# Replacements in a minibinder against CheD

The target is the probable chemoreceptor glutamine deamidase CheD from Pseudomonas syringae pv. syringae.

Target sequence: MNTPVGVAEIVLGPGEVVFQTRPTRLRTLLGSCVAITFWHPWRRIGGMCHFMLPGRIRRHQPLDGRYADEAMEILIRHALANGTLPEEYQVKLFGGGEMFPAHRHDPHMRNVADSNVHAALALAEQNRLKLMAQDLGSTGHRSIIFDLWDGNVWVRHQPMEAMEKDAKQKNQRTAGR

Starting binder sequence: MPEPPDDDTDEGPELVPLLLFAYLMSPNREKAGPELRRDLRYLAENPEERRRNRPPLRRARDR

Modelled complex:
Amino acid sequence: MNTPVGVAEIVLGPGEVVFQTRPTRLRTLLGSCVAITFWHPWRRIGGMCHFMLPGRIRRHQPLDGRYADEAMEILIRHALANGTLPEEYQVKLFGGGEMFPAHRHDPHMRNVADSNVHAALALAEQNRLKLMAQDLGSTGHRSIIFDLWDGNVWVRHQPMEAMEKDAKQKNQRTAGR
Amino acid sequence: MPEPPDDDTDEGPELVPLLLFAYLMSPNREKAGPELRRDLRYLAENPEERRRNRPPLRRARDR
Repeated sequence: MNTPVGVAEIVLGPGEVVFQTRPTRLRTLLGSCVAITFWHPWRRIGGMCHFMLPGRIRRHQPLDGRYADEAMEILIRHALANGTLPEEYQVKLFGGGEMFPAHRHDPHMRNVADSNVHAALALAEQNRLKLMAQDLGSTGHRSIIFDLWDGNVWVRHQPMEAMEKDAKQKNQRTAGR
Repeated sequence: MPEPPDDDTDEGPELVPLLLFAYLMSPNREKAGPELRRDLRYLAENPEERRRNRPPLRRARDR
């Protein structure tokens, strides 16, 4: 299916949550953060968040999309406000890549990427969401393109190991530094 | 079958805040500093090589 004419494009930064009822391309770039996508297959509406942390100790109003539990609640509230139920949506999860994998020495030390992956999976289960796909964990960053007119999510994943390999090849040509 | 979007965005500038956030949240921040500096230098110096070496966009598929 080709891209519709007159499609809006929205880039989400960290902590942002958007929900659209018109043909829209949603984009985000993820490192240790996680995106949740909601797509209604009959209504062709949905949204995305870009959360940074699992949650906070003291929850305040208004809800803050930087936190996984609050970002999920914002998405669910949008679904309800549009006359739909959360279980009617196809849900997908992306991100949670470790950006500094070479320097983890203590197995008891928890990194934020792993915490975000765990939070996303737990929230999807707790809310009984229809989790259709996931691309979580590992290392490096992910580019996400979510097209609301057909529900496709496109992912580019650059692991840190590949980036390190390229840097090492360049340094070998210059006789070390 | 839908085709991948034609995406020519240079992601280098957007990667800087992602690296900084991960660095600040790292439990081994002292040891991650040299790696952060290496990564920032790579992003600044190699836009053509980064574009050439980017993996393709792939559709997230149901399981």

Every structure and binding effect described here is predicted by computation rather than measured.

## 1. Leu18 to Asn

The predicted consequence of changing binder Leu18 to Asn is weaker binding than in the starting design. Leu18, in the first helix, rests against target Leu29 and Leu30. Asn gives up that nonpolar packing for a hydrogen bond to the Leu29 backbone and contact with target Gly31. The new bond apparently does not repay the lost packing.

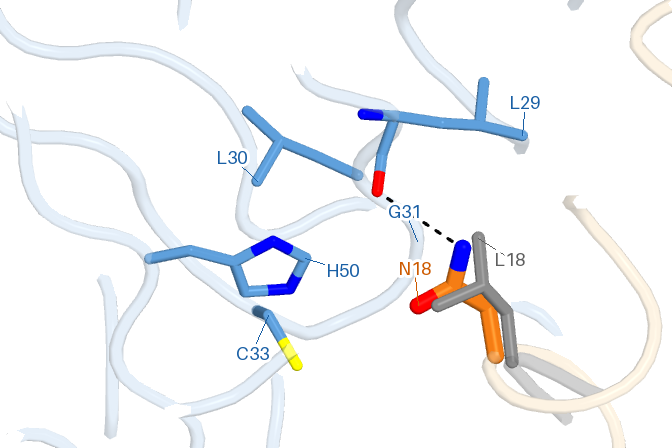
Binder Leu18 to Asn near target Leu29, Leu30 and Gly31, with the old side chain gray, the new one orange and target residues blue. Each close-up shows one of several predicted models, with close polar atoms joined by dashes; the discussion ignores those that don't recur across predictions.

## 2. Leu18 to His

Leu18 to His registers as a possible neutral change in predicted affinity. Like Asn, His hydrogen-bonds to the backbone of target Leu29 and meets Gly31, but it also stays against Leu29 and Leu30. That retained packing may be why this polar residue is tolerated.

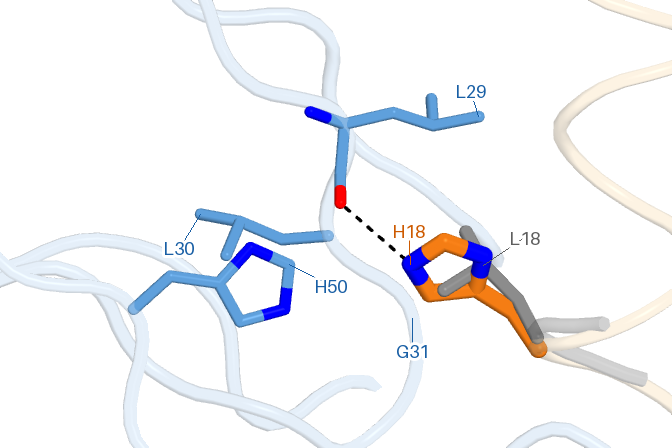
Binder Leu18 to His beside target Leu29, Leu30, Gly31 and His50.

## 3. Pro27 to Trp

With Pro27 to Trp, predicted affinity shows no real departure from the starting design. In the loop after the binder's first helix, either residue lies against target Met109. Trp adds a hydrogen bond to the backbone of target Arg110, while contacts around target His103 rearrange, with no net benefit.

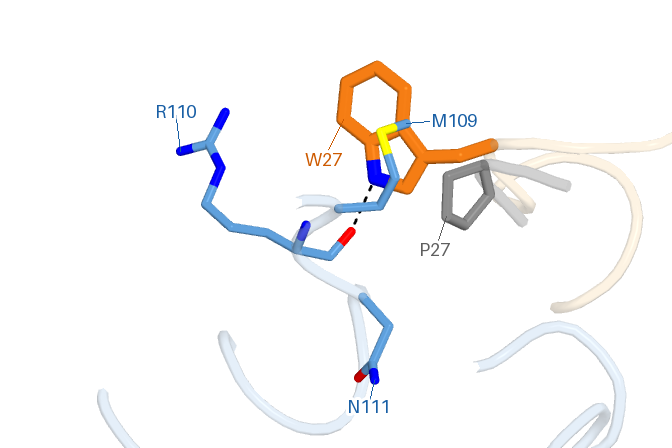
Binder Pro27 to Trp beside target Met109, Arg110 and Asn111.

## 4. Pro5 to Leu

When Pro5 to Leu is modeled, the complex is about as stable as before. Pro5, in the binder's opening loop, nestles against target Arg25, Ile145 and Trp154, whereas Leu only grazes Arg25. The contacts do not explain why this loss costs so little.

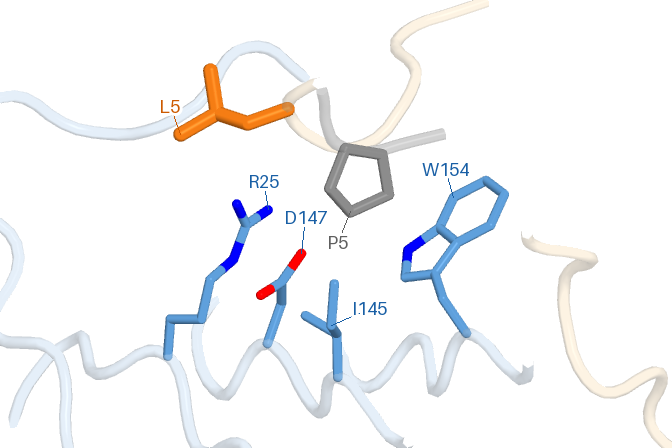
Binder Pro5 to Leu near target Arg25, Ile145 and Trp154.

## 5. Pro4 to Trp, Glu14 to Met, Lys31 to His, Pro56 to Gln

Together, these replacements have essentially no effect on predicted binding. Trp4 keeps the opening loop against target Trp154. His31, in the second helix, retains a backbone hydrogen bond to target His103 but loses the lysine's packing against His103 and His105. Binder Met14 in the first helix and Gln56 in the closing loop remain peripheral.

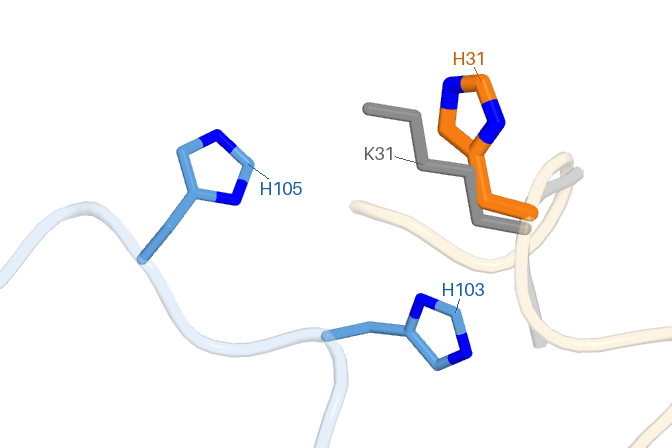
Binder Lys31 to His beside target His103 and His105.

## 6. Asp7 to Gln

The expected result of Asp7 to Gln is preserved binding. Asp7, in the opening loop, forms salt bridges with target Arg27 and Arg156. Neutral Gln offers a hydrogen bond to Arg27 instead and still touches target Ile145, suggesting that this negative charge is dispensable.

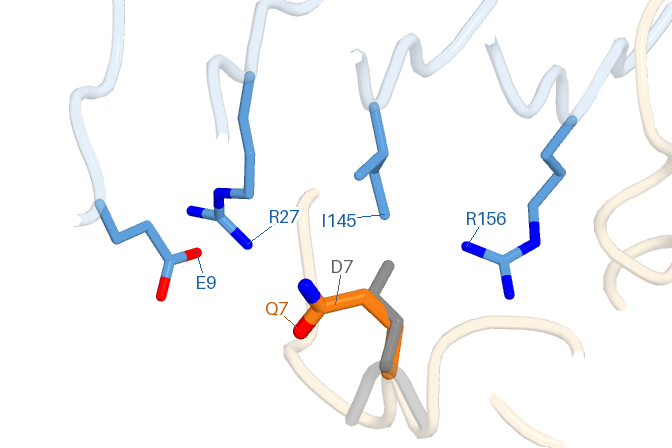
Binder Asp7 to Gln near target Arg27, Ile145 and Arg156.

## 7. Leu18 to Phe

Leu18 to Phe comes out as a predicted affinity loss, so the starting design remains the best design so far. The ring keeps contact with target Leu29 and reaches Pro14 and His50, but leaves Leu30. Nearby, binder Phe21 loses target Cys33 and Leu53. The bulky ring may disturb how the first helix sits.

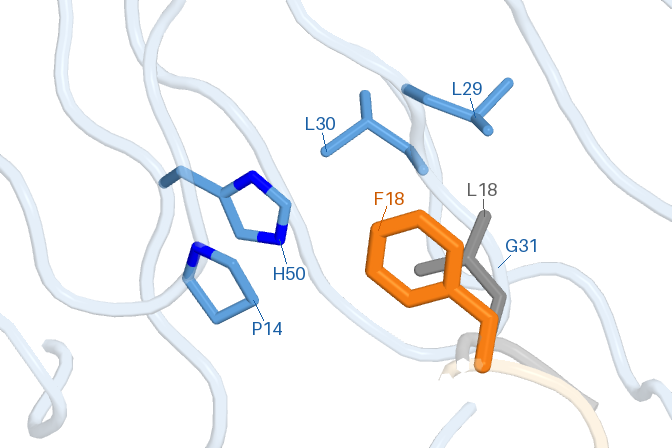
Binder Leu18 to Phe among target Pro14, Leu29, Leu30 and His50.

## 8. Leu18 to Gln

With Leu18 to Gln, predicted affinity improves, and this mutant becomes the best design so far. Gln preserves the packing against target Leu29 and Leu30, adds Gly31, and hydrogen-bonds to that glycine's backbone. One methylene longer than Asn, it seems able to cover the leucines while delivering its amide to a polar partner.

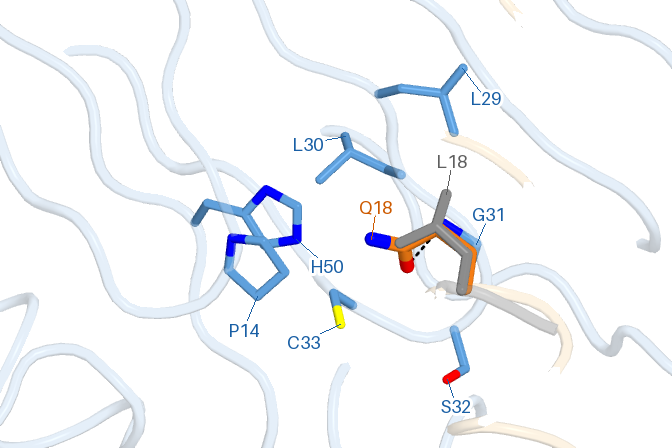
Binder Leu18 to Gln among target Leu29, Leu30, Gly31 and His50.

## 9. Gln18 to Phe, Met25 to Ala, Tyr42 to Arg, Asp62 to Arg

When these replacements are modeled together, the complex is greatly destabilized. Beforehand, Gln18 bonds to target Gly31, Met25 in the same helix touches target Val112, and Tyr42 in the second helix lies along target Met163, Asp166 and Ala167. Asp62, near the binder's end, skims target Met132.

The mutant cannot be placed reliably on the target, so its contacts are unknown. Phe18 is a suspect given mutant 7, but the blame cannot be apportioned.

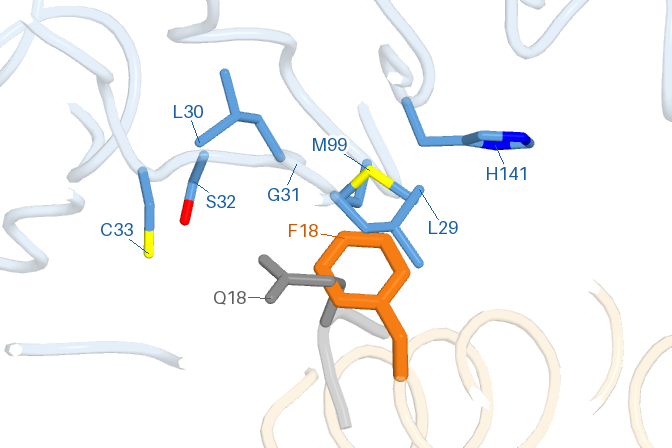
Binder Gln18 to Phe with target Leu29, Leu30, Gly31 and Met99.

## 10. Glu11 to Ile, Leu19 to Val, Asn28 to Leu, Pro55 to Leu

This set greatly weakens predicted binding. In the opening loop, Ile11 cannot reproduce the glutamate's hydrogen bonds to target His141 and Ser143 or its salt bridge with Arg156. The shorter Val19, in the first helix, scarcely reaches target Met99. Loop residue Leu28 loses the asparagine's hydrogen bonds to target His103 and His105, while Leu55 in the closing loop adds a backbone hydrogen bond to target Gln158. Lost polar bonds and looser packing are plausible causes, though no replacement is isolated.

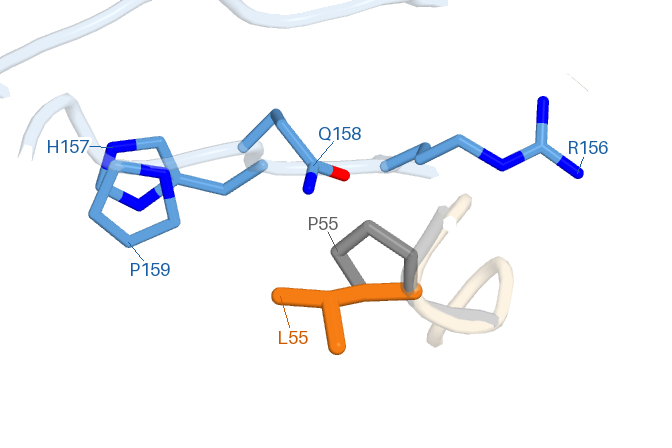
Binder Pro55 to Leu beside target Arg156, His157 and Gln158.

## 11. Asp62 to Ala

The computed consequence of Asp62 to Ala is preserved binding. Asp only brushes target Met132, and Ala makes similarly faint contact with Met132 and Ala133. This side chain near the binder's end seems to contribute little, and the Gln18 mutant remains the best design so far.

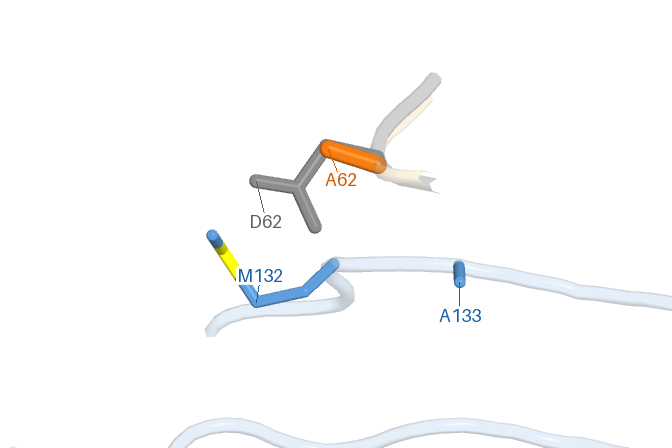
Binder Asp62 to Ala near target Met132 and Ala133.

## 12. Asp39 to Phe

Asp39 to Phe registers as a slight predicted affinity gain and is carried forward with Gln18. From the second helix, Asp touches only target Met163, whereas Phe spreads across target Phe100, Met160, Met163, Glu164 and Ala167. An aromatic ring plausibly suits this largely nonpolar patch better than a carboxylate, especially beside acidic Glu164. Binder Tyr42 loses its hydrogen bond to target Asp166, which may limit the gain.

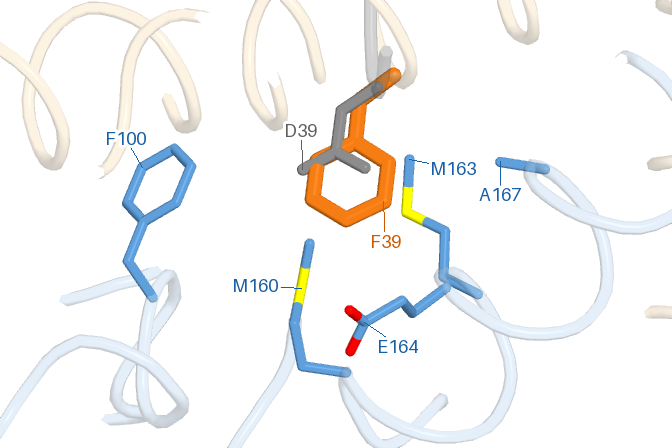
Binder Asp39 to Phe among target Phe100, Met160, Met163, Glu164 and Ala167.

## 13. Pro17 to Ala, Leu43 to Ile, Asn46 to His, Arg59 to Pro

Predicted affinity improves over the best design so far, and all four replacements are carried forward. Ile43, in the second helix, keeps contact with target Met163. His46, just past that helix, keeps target Lys170 and adds Thr174. Pro59 stays against target Trp154 but leaves Asn152. Elsewhere, binder Gln18 gains a hydrogen bond to target His50, and binder Glu11 switches its salt bridge from target Arg156 to Arg27.

Binder position 17 has no persistent target contact either way. Removing its proline may steady the first helix, and Pro59 may stiffen the closing loop, but the credit belongs to the group.

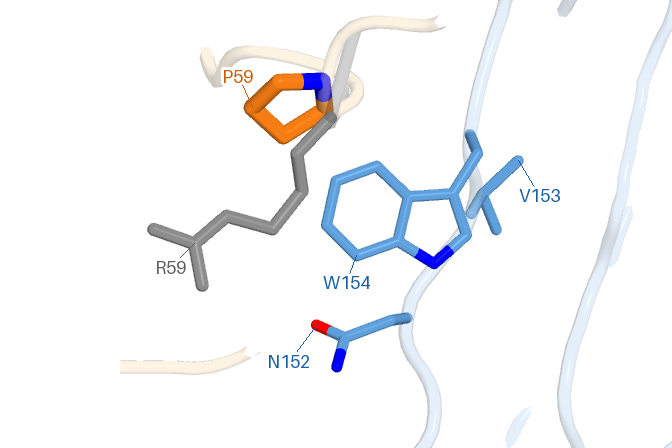
Binder Arg59 to Pro beside target Asn152, Val153 and Trp154.

## 14. Pro59 to Trp

When Pro59 to Trp is modeled, the stability of the complex is essentially unaffected. Trp keeps the closing loop against target Trp154 and adds packing and a hydrogen bond with Asn152. Meanwhile, binder Arg58 loses its salt bridge with target Asp135, among other shifts, so gains and losses may cancel.

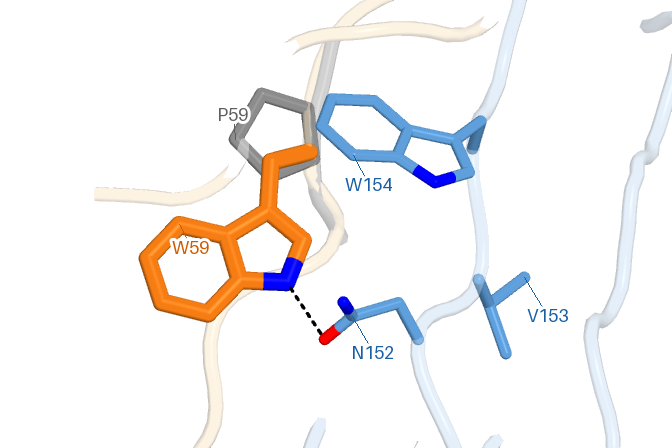
Binder Pro59 to Trp beside target Asn152, Val153 and Trp154.

## 15. Tyr42 to Lys

Tyr42 to Lys has little effect on predicted binding. Tyr, in the second helix, lies along target Asp166, Ala167 and Lys170. Lys instead forms a salt bridge with Asp166 and a hydrogen bond to the backbone of target Met163. Polar bonds appear to substitute for the ring's packing.

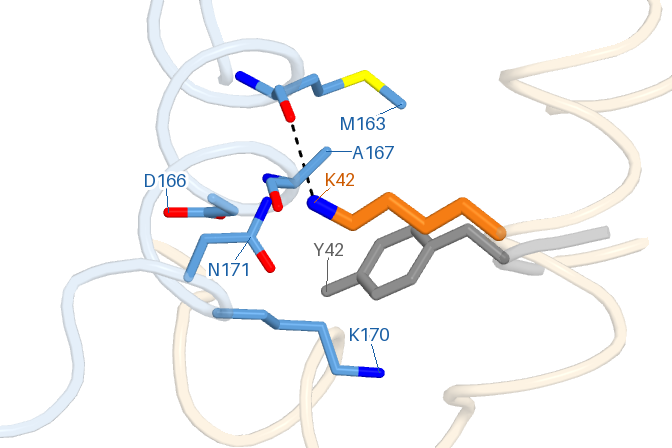
Binder Tyr42 to Lys near target Met163, Asp166, Ala167 and Lys170.

## 16. Asp7 to Glu

The predicted result of Asp7 to Glu is preserved binding. The longer acid keeps the salt bridge with target Arg27 but gives up Arg156 and Ile145. Asp, Gln and Glu all reach Arg27 from this loop, which may explain the position's tolerance.

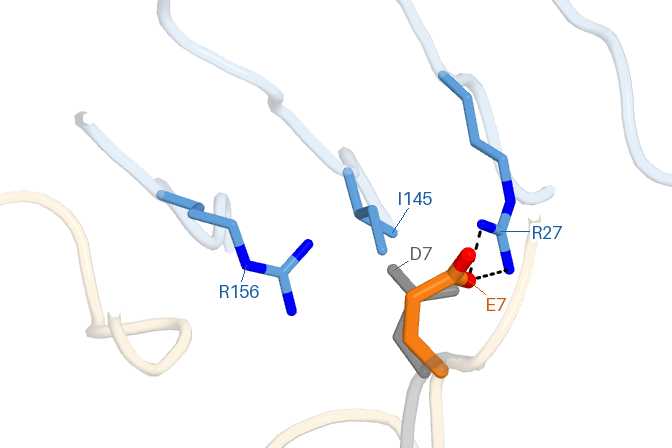
Binder Asp7 to Glu near target Arg27, Ile145 and Arg156.

## 17. Pro56 to Ala

Pro56 to Ala looks neutral for computed affinity. Both residues make only glancing contact with target Val155 and Arg156, so the closing loop probably has little packing to lose here.

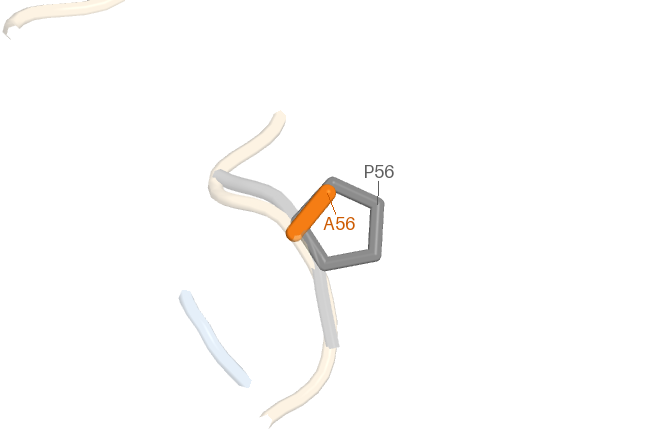
Binder Pro56 to Ala, with no target residue near enough to be drawn.

## 18. Arg58 to Ile

With Arg58 to Ile, predicted affinity stays level with the best design so far. Ile loses the salt bridge with target Asp135 and the packing against Val155, but the hydrogen bond between the binder and Val155 backbones survives. This part of the closing loop may rely more on its main chain than on this side chain.

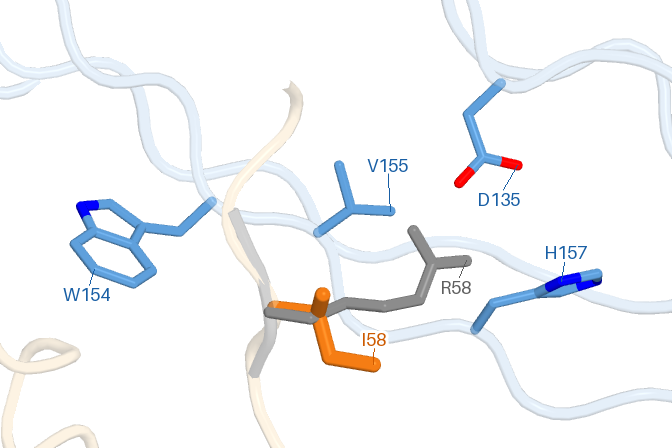
Binder Arg58 to Ile near target Asp135, Trp154 and Val155.

## 19. Gln18 to Leu

When Gln18 to Leu is modeled, the complex is about equally stable, and Gln is retained. Leu forfeits the hydrogen bonds to target Gly31 and His50, but still touches Leu29, Leu30 and Gly31 and now reaches target Met99 and His141. This broader packing may compensate. The advantage of Gln in mutant 8 thus seems to depend on the rest of the binder.

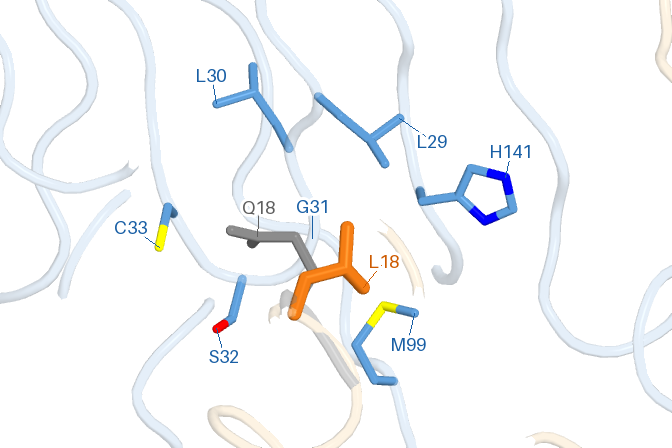
Binder Gln18 to Leu among target Leu29, Leu30, Gly31, Met99 and His141.

## What CheD wants from a binder

The best design overall is mutant 13, predicted to bind far better than the start. It carries Pro17 to Ala, Leu18 to Gln, Asp39 to Phe, Leu43 to Ile, Asn46 to His and Arg59 to Pro.

Final binder sequence: MPEPPDDDTDEGPELVAQLLFAYLMSPNREKAGPELRRFLRYIAEHPEERRRNRPPLRPARDR

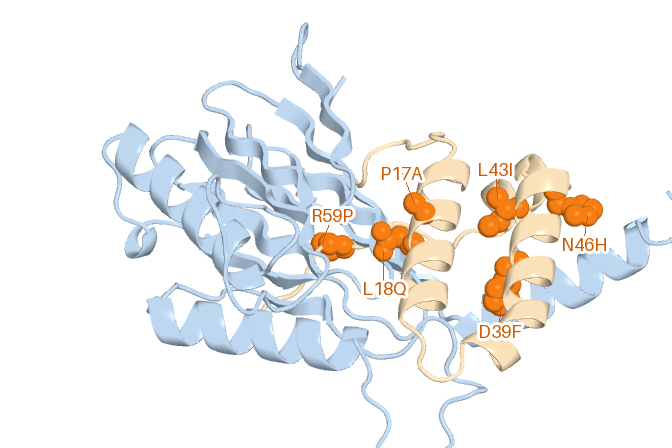
The final complex, with the target pale blue, the binder pale orange and side chains that differ from the start as orange spheres.

In the binder's first helix, the predictions favor a medium-sized residue at position 18 that stays against both target Leu29 and Leu30. Gln does so while adding hydrogen bonds, and Leu matches it in the final background. Binder Leu15, Leu19, Phe21, Ala22 and Met25 supply the surrounding nonpolar face. In the second helix, Phe39 is slightly favored over Asp against the patch around target Phe100 and Met163. Binder Ala17, Ile43, His46 and Pro59 are supported as a set.

The loops supply much of the polar bonding. Binder Glu11 engages target Arg27 and Ser143, binder Asn28 bonds to target His103, and the backbones of binder residues 58 and 60 pair with target Val155 and Val153. The single replacements tried at binder positions 5, 7, 27, 42, 56, 58, 59 and 62 change little, even when they add contacts.

The predictions argue against Asn or Phe at binder position 18, and, with less certainty about the individual causes, against combinations that strip the polar groups from positions 11 and 28 or shorten the nonpolar side chains at 19 or 25.